Side-chain swaps in a nanobody against ThiS

The target was ThiS, a small bacterial sulfur carrier protein that takes part in thiamine biosynthesis.

Target sequence: MKLVQVTVNGEARDVEEGSTVRALLESLGLGDTLVAVERNREIVPRAQHATATLSGGDRVEVVHFVGGG

The binder was a 126-residue nanobody, which began as: QVQLVESGGGLVQPGGSLRLSCAASGFTIGSGGVHFIGWFRQAPGQGLEAVAAIDNIRDTLYYADSVKGRFTISRDNSKNTLYLQMNSLRAEDTAVYYCAAYISDEEDPSGIDEYWGQGTLVTVSS

A model of the two together, with the target as the first chain:
Amino acid sequence: MKLVQVTVNGEARDVEEGSTVRALLESLGLGDTLVAVERNREIVPRAQHATATLSGGDRVEVVHFVGGG
Amino acid sequence: QVQLVESGGGLVQPGGSLRLSCAASGFTIGSGGVHFIGWFRQAPGQGLEAVAAIDNIRDTLYYADSVKGRFTISRDNSKNTLYLQMNSLRAEDTAVYYCAAYISDEEDPSGIDEYWGQGTLVTVSS
């Protein structure tokens, strides 16, 4: 397994190469949370979370619709 | 087929006002299946920001701290349209504004479908 580094909301995080956006959200405890995801300044729609894969150097923004919810 | 179409963007002076509209089709905006509907924005060179939303799961409204007191989200179920009233606009409000909705899948209630509009540009400049 090869680890690559991505940035999530400005913080570095190691993920397995080929991990999906869905897998990232699950690892952050956000699998059940409605969030908007942007990767490299492009929106990643929820329908693509399970198929969109992460590469080293990806910049991911995870935006919550509700605070502290 | 679900569609969201934003309108109402444009050029406005600082301190001015705009009202954005998000016309929905293919679903009823006020229905119980709509979990969340709201506005995001992306300023030039910046990441996506949640601006305001109607949260039907928690029966509450969300506003980003940067827009509280200046922006008001609302909907008109008879027109199937979501609005964002933007007052006291500032240069930092310049962005492409997107409407997005999270809706229960009709055949699988545990499924949630996500839809985005094309965006409408708001430019606040003197």

The site on ThiS comprised the strand residues Ala36, Glu38, Glu61 and Val63, the helical residues Arg46 and Ala47, and the loop residues Leu34, Val35, Arg41, Ile43, Pro45, Phe65 and Val66. Numbering runs sequentially along each chain and follows no antibody scheme. All structures and effects on binding were computed by a prediction model, and none was measured. Each variant was built from and compared with the best design so far, called the reference. The first reference was the starting nanobody, which could not be placed on ThiS with confidence.

1. Introducing leucine in place of Glu114, in the binder's CDR3, lowered predicted affinity. The swap traded a carboxylate for a hydrocarbon branch, but neither design had a reliable pose, so no contact could account for the loss.

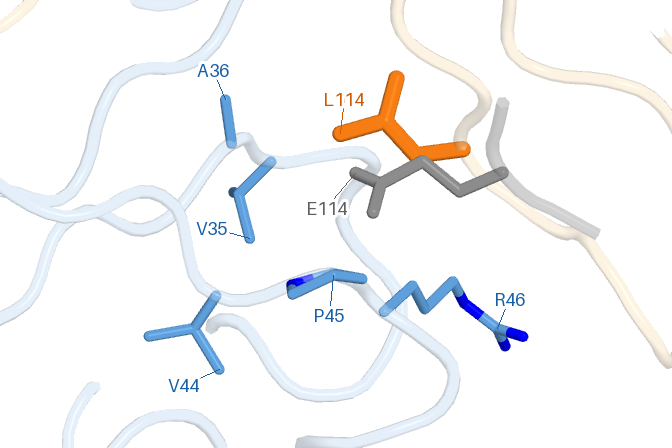
Leucine (orange) in place of Glu114 (gray), with target residues in blue, including Val44, Pro45 and Arg46. Dashes in these pictures mark polar contacts in a single prediction; a bond that most other predictions lack is treated as absent in the text.

2. Aspartate in place of Ile112, also in CDR3, seemed to leave predicted affinity intact. Placement on the target was uncertain with either a hydrophobic or a charged side chain here, and the swap was not kept.

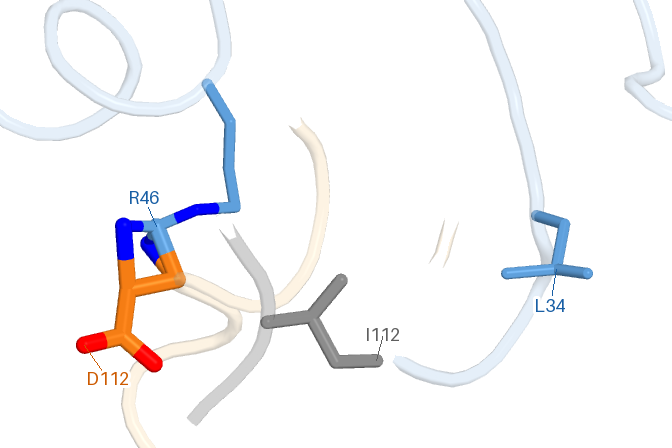
Aspartate in place of Ile112, with target Leu34 and Arg46.

3. The next variant combined tyrosine in place of Phe36 in CDR1, valine in place of Asp55 in CDR2 and alanine in place of Glu114. Modelled binding was diminished. Two negative charges went and a hydroxyl was added, but with the pose still unsettled, no single swap could be blamed.

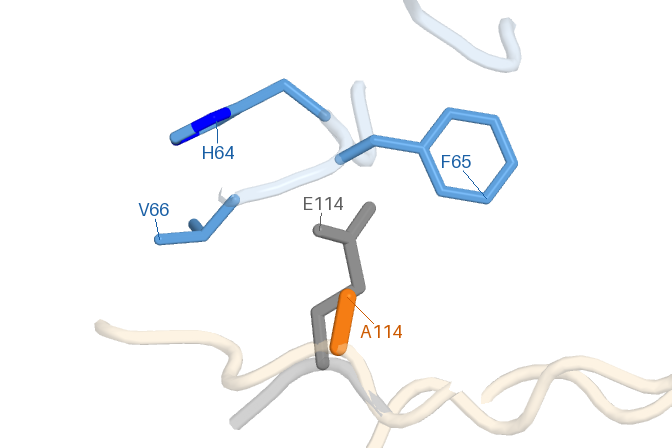
Alanine in place of Glu114, with the old binder laid onto the new pose and target His64, Phe65 and Val66 shown.

4. The variant with valine in place of Asp55 and tyrosine in place of Ile112 showed a predicted loss of affinity. A less polar CDR2 and an aromatic ring in CDR3 produced no dependable interface from which to read a cause.

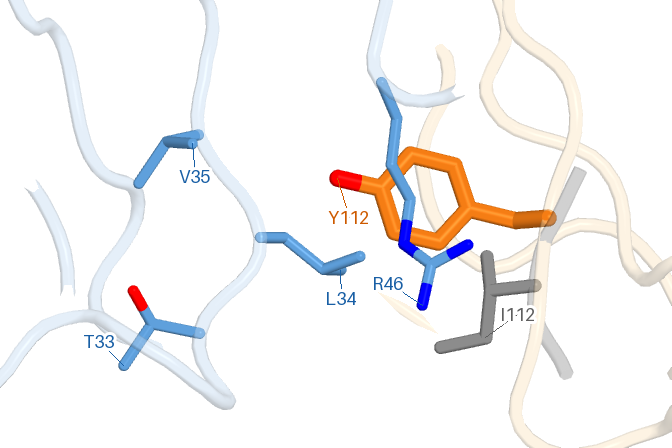
Tyrosine in place of Ile112, with target Thr33, Leu34, Val35 and Arg46.

5. Putting serine in place of Tyr62, in CDR2, kept computed affinity about level. Removing the ring left the docking unresolved, and the starting design remained the reference.

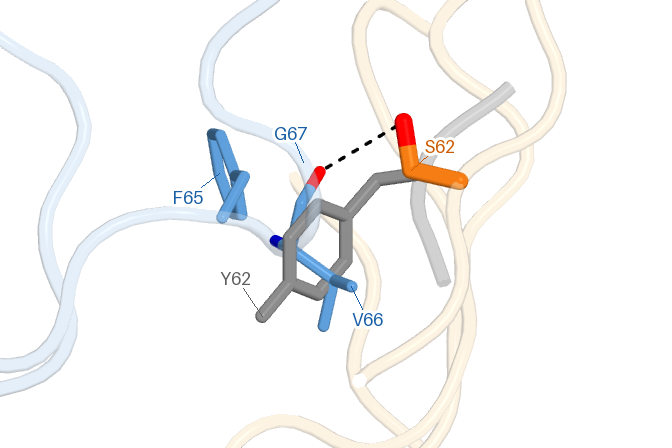
Serine in place of Tyr62, with target Phe65, Val66 and Gly67.

6. Serine in place of Phe36, asparagine in place of Arg58 and glutamine in place of Tyr62 together appeared to diminish predicted affinity. CDR1 and CDR2 gave up two rings and a positive charge for neutral polar groups. There was again no trustworthy pose to explain the result.

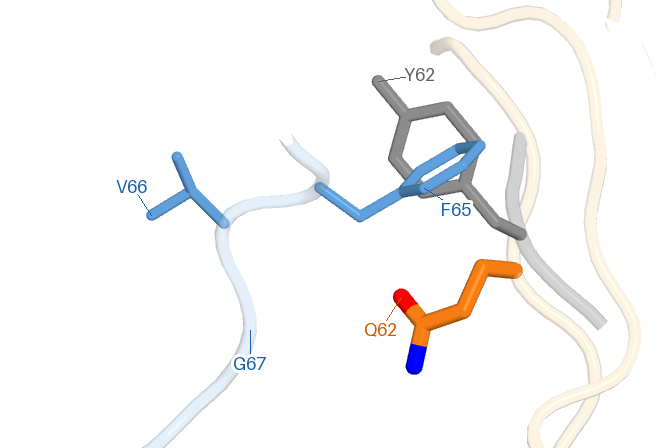
Glutamine in place of Tyr62, with target Phe65, Val66 and Gly67.

7. Here glutamate in place of Phe36 was paired with alanine in place of Ser104, in CDR3. Modelled binding was essentially unaffected. Losing a ring for an acid is a substantial change, but a tie between two poorly placed binders said little about either position.

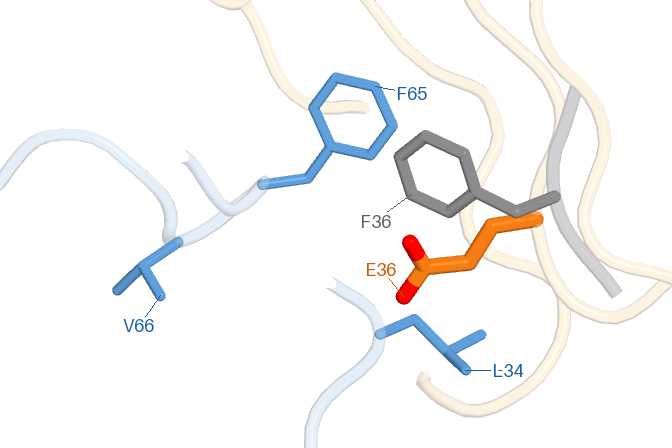
Glutamate in place of Phe36, with target Leu34, Phe65 and Val66.

8. The variant with proline in place of Phe36 and lysine in place of Tyr62 came out roughly even in predicted affinity. A backbone constraint in CDR1 and a positive charge in CDR2 left the placement in doubt, and neither was carried forward.

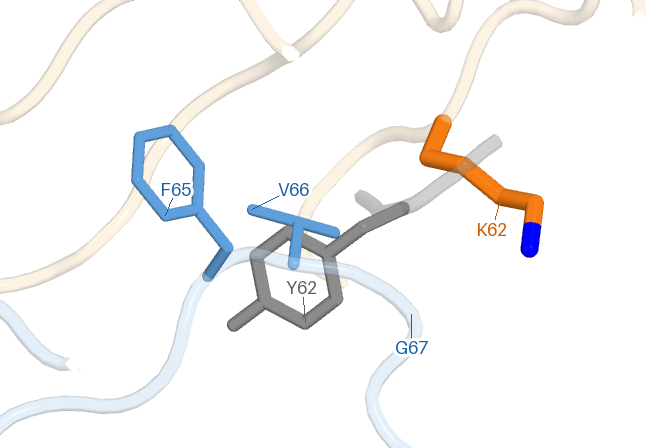
Lysine in place of Tyr62, with target Phe65, Val66 and Gly67.

9. Introducing tryptophan in place of Tyr102, in CDR3, raised predicted affinity sharply. The nanobody now took up a well-defined position, with the indole against target Leu34, Ala36 and Phe65. The larger ring system probably spanned this hydrophobic patch in a way that tyrosine's phenol could not. This variant became the reference.

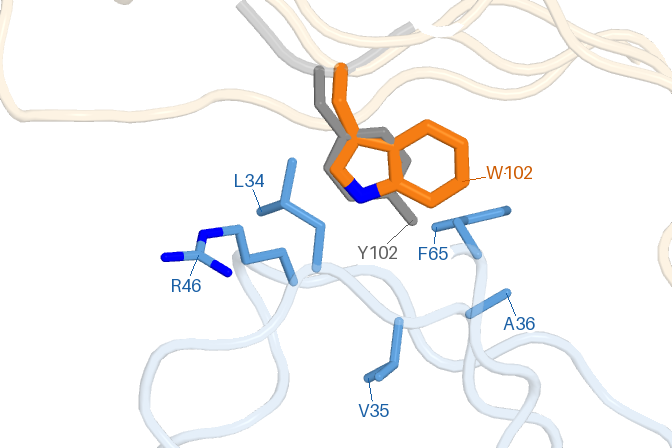
Tryptophan in place of Tyr102, with target Leu34, Val35, Ala36, Arg46 and Phe65.

10. Tyrosine in place of both Phe36 and Trp102 seemed to diminish predicted affinity greatly. In the reference, binder Phe36 had shared target Leu34 and Phe65 with Trp102, whereas this variant had no settled pose. Since variant 9 had isolated position 102, losing the indole was probably explanation enough, and the effect of Tyr36 could not be judged.

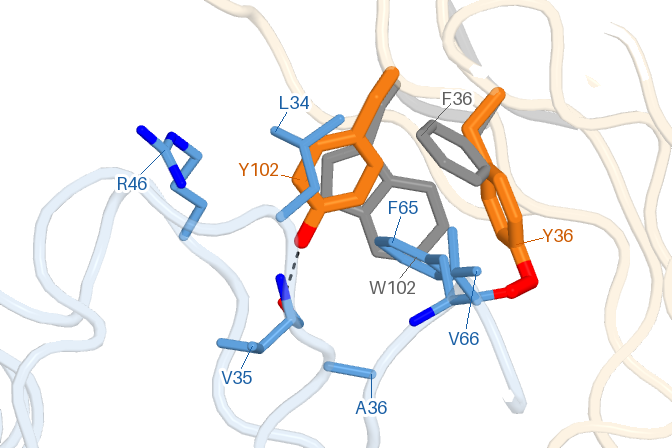
Tyrosines in place of Trp102 and Phe36, with target residues including Leu34, Ala36, Phe65 and Val66.

11. The next variant had leucine in place of Ala53, in CDR2, and aspartate in place of Glu114. Modelled binding was enhanced. Ala53 had made no lasting contact, while the longer leucine reached target Phe65. Asp114 preserved the glutamate's packing against target Pro45 and its hydrogen bond to the Arg46 backbone, though it no longer packed against Arg46. Elsewhere, hydrogen bonds were lost from binder Gln42 to the target Arg41 backbone and from the binder Ile112 backbone to target Arg46. Better burial of Phe65 may have outweighed those losses, but neither swap was tested alone. Both passed into the new reference.

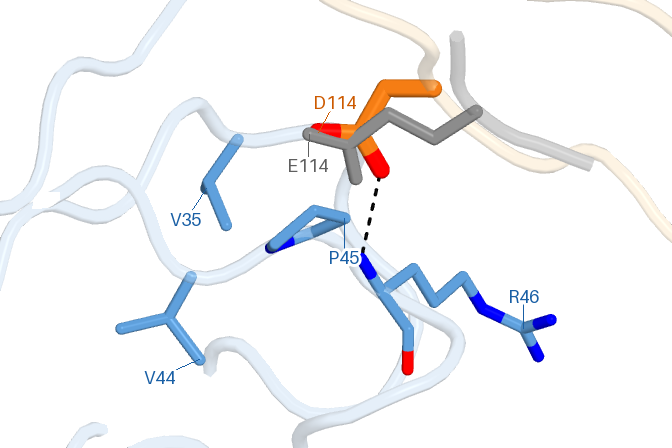
Aspartate in place of Glu114, with target Val35, Val44, Pro45 and Arg46.

12. The variant with leucine in place of Phe36 and methionine in place of Trp102 gave a predicted loss of affinity. Position 36 kept target Phe65 but exchanged Leu34 and Gly67 for Val66. Methionine held target Leu34 and Phe65 but missed Ala36. Binder Ala100 and Asp114 now met Phe65, and the Ile112 backbone regained its bond to target Arg46, yet these apparently could not make up for two broad aromatic faces.

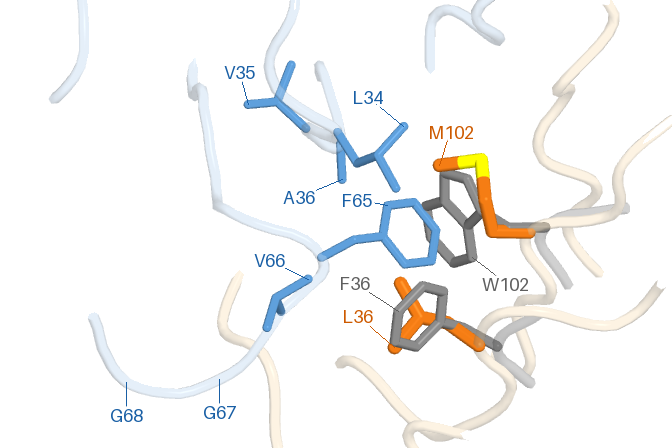
Leucine in place of Phe36 and methionine in place of Trp102, with target residues including Leu34, Ala36, Phe65 and Val66.

13. Introducing tryptophan in place of Phe36, tyrosine in place of Asp55 and histidine in place of Arg58 kept expected affinity about the same. Trp36 retained target Phe65 and Gly67 and traded Leu34 for Val66. Position 55 made no consistent contact before or after, and His58 lost only the arginine's faint brush with target Gly67 to Gly69. The added bulk seemed to buy little, and the reference stood.

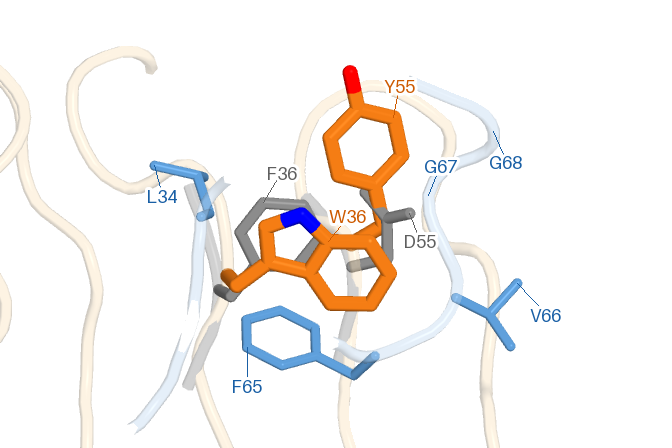
Tryptophan in place of Phe36 and tyrosine in place of Asp55, with target Leu34 and Phe65 to Gly68.

14. Glutamate in place of Arg58, with phenylalanine in place of Trp102, appeared to reduce predicted affinity. Glu58 lost the glancing contact with the target's glycine tail. Phe102, like methionine, reached target Leu34 and Phe65 but not Ala36, and binder Phe36 also came away from Phe65. Incomplete cover of the hydrophobic patch was the likelier cause, although the charge reversal could have contributed.

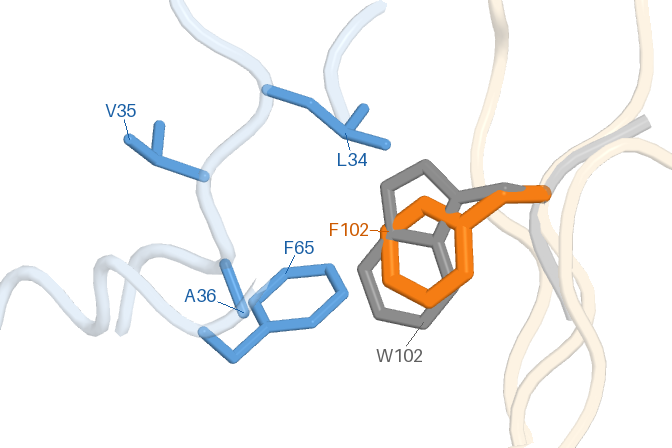
Phenylalanine in place of Trp102, with target Leu34, Val35, Ala36 and Phe65.

15. Leucine in place of Asp55 was examined alone. Computed binding was weakened by it. The aspartate had no regular partner on the target, and leucine only grazed target Val66 and Gly67, so the contacts did not explain the drop.

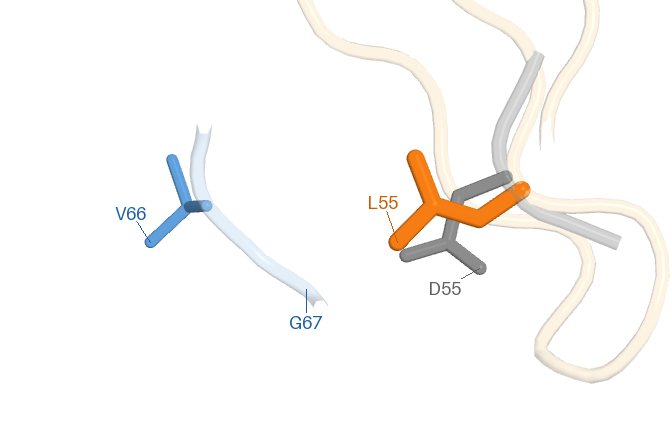
Leucine in place of Asp55, with target Val66 and Gly67.

16. The variant with phenylalanine in place of Leu53 and aspartate in place of Trp102 showed a large predicted loss. Phe53 kept target Phe65 and added Val66. Asp102 formed a salt bridge with target Arg46 and still touched Phe65, but gave up Leu34 and Ala36. Binder Ala100 gained contact with target Phe65, as did Asp114 with Phe65 and Arg46, while framework Leu48 parted from target Glu38. The new contacts were probably poor compensation for putting a small charged group where an indole had covered nonpolar surface.

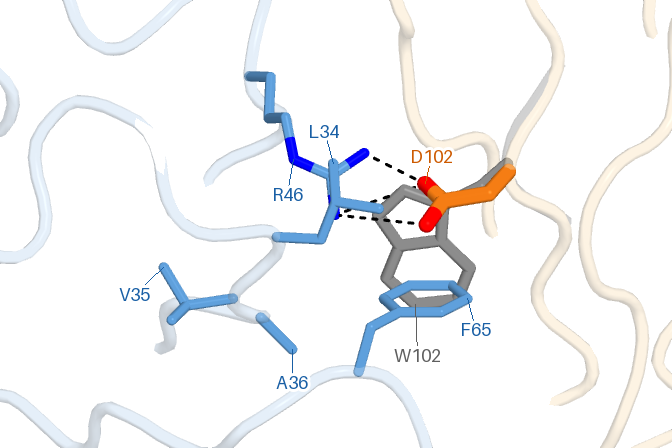
Aspartate in place of Trp102, with target Leu34, Val35, Ala36, Arg46 and Phe65.

17. Putting isoleucine in place of Phe36 and serine in place of Asp113, in CDR3, left predicted affinity about where it was. Ile36 held target Phe65 without Leu34 or Gly67, and serine lost the aspartate's salt bridge to target Arg46. That arginine instead gained a hydrogen bond to the binder's Ile112 backbone and packing from Asp114, which may have offset the losses. Neither swap was kept.

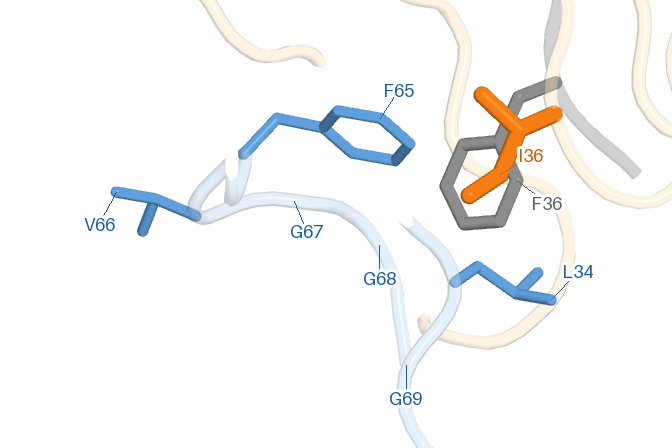
Isoleucine in place of Phe36, with target Leu34 and Phe65 to Gly69.

18. Tryptophan in place of Asp114 seemed to cut predicted affinity severely. The aspartate had rested against target Pro45 and hydrogen-bonded to the Arg46 backbone, and with tryptophan the whole pose became uncertain. A bulky indole presumably could neither fit this spot nor stand in for a carboxylate as a hydrogen-bond acceptor.

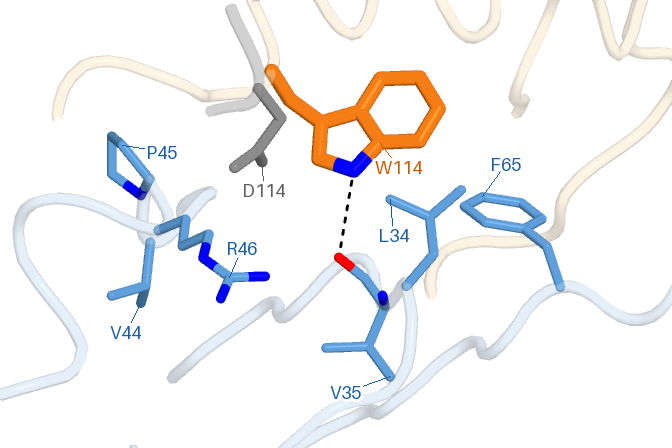
Tryptophan in place of Asp114, with target residues including Val44, Pro45 and Arg46.

19. Here the swaps were tyrosine in place of Phe36, phenylalanine in place of Tyr62 and aspartate in place of Gly111, in CDR3. Modelled binding was enhanced. Tyr36 kept target Leu34 and Phe65 and met Val66 instead of Gly67, while position 62 had no stable contact with either ring. Gly111 had none either, but Asp111 formed a salt bridge with target Arg46, joining binder Asp113 there. The extra ion pair was a plausible source of the gain, though it could not be separated from the other swaps. All three were kept.

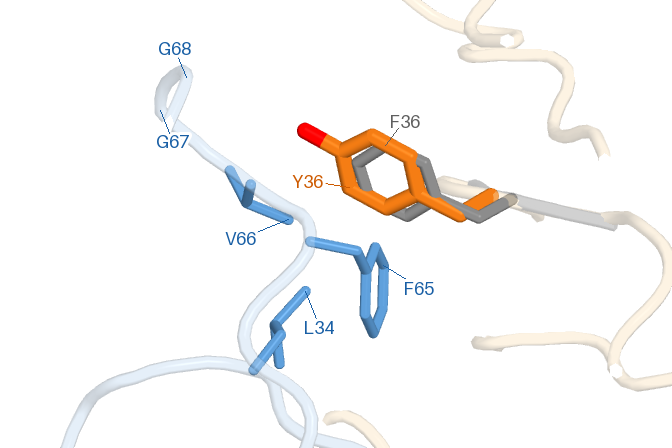
Tyrosine in place of Phe36, with target Leu34 and Phe65 to Gly68.

Variant 19 was the best design overall, with far better predicted binding than the start. It carried the substituted residues Tyr36, Leu53, Phe62, Trp102, Asp111 and Asp114, and its interface was modelled with confidence.

Final sequence: QVQLVESGGGLVQPGGSLRLSCAASGFTIGSGGVHYIGWFRQAPGQGLEAVALIDNIRDTLFYADSVKGRFTISRDNSKNTLYLQMNSLRAEDTAVYYCAAWISDEEDPSDIDDYWGQGTLVTVSS

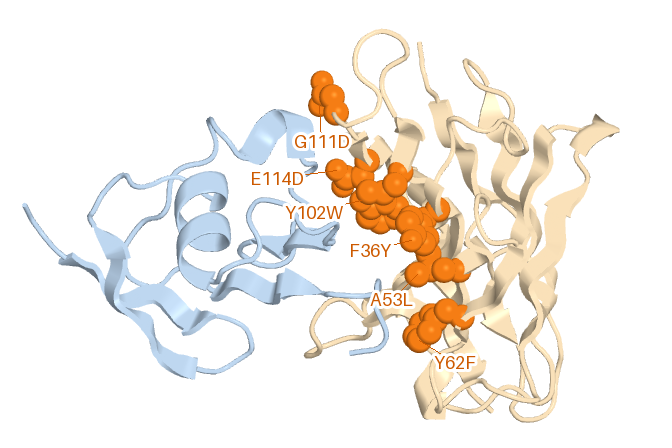
The whole final complex, with ThiS pale blue, the nanobody pale orange and the side chains that differ from the start as orange spheres.

Above all, the predictions favored broad hydrophobic cover of target Leu34, Ala36 and Phe65. Tryptophan at binder position 102 supplied it, and every variant that replaced it fared worse. Around it, binder Tyr36 and Leu53 closed on Phe65, and Ile112 lay against Leu34. Position 36 seemed more tolerant, since variants with tryptophan or isoleucine there held level. The framework also formed part of the interface, though it was never varied: binder Phe40, Tyr98 and Trp116 between them covered target Ala36, Ile43 and Phe65, while binder Gln42, Gln46 and Leu48 engaged target Glu38 and Arg41.

Beside the hydrophobic patch, the predictions favored an acidic stretch of CDR3 facing target Arg46, with Asp114 bonded to its backbone and Asp111 and Asp113 paired with its charge, although the Asp113 bridge appeared replaceable. They argued against a smaller or charged residue at binder position 102, a bulky hydrophobe at 114 and leucine at 55, and they showed no clear reward for enlarging side chains near the target's glycine tail.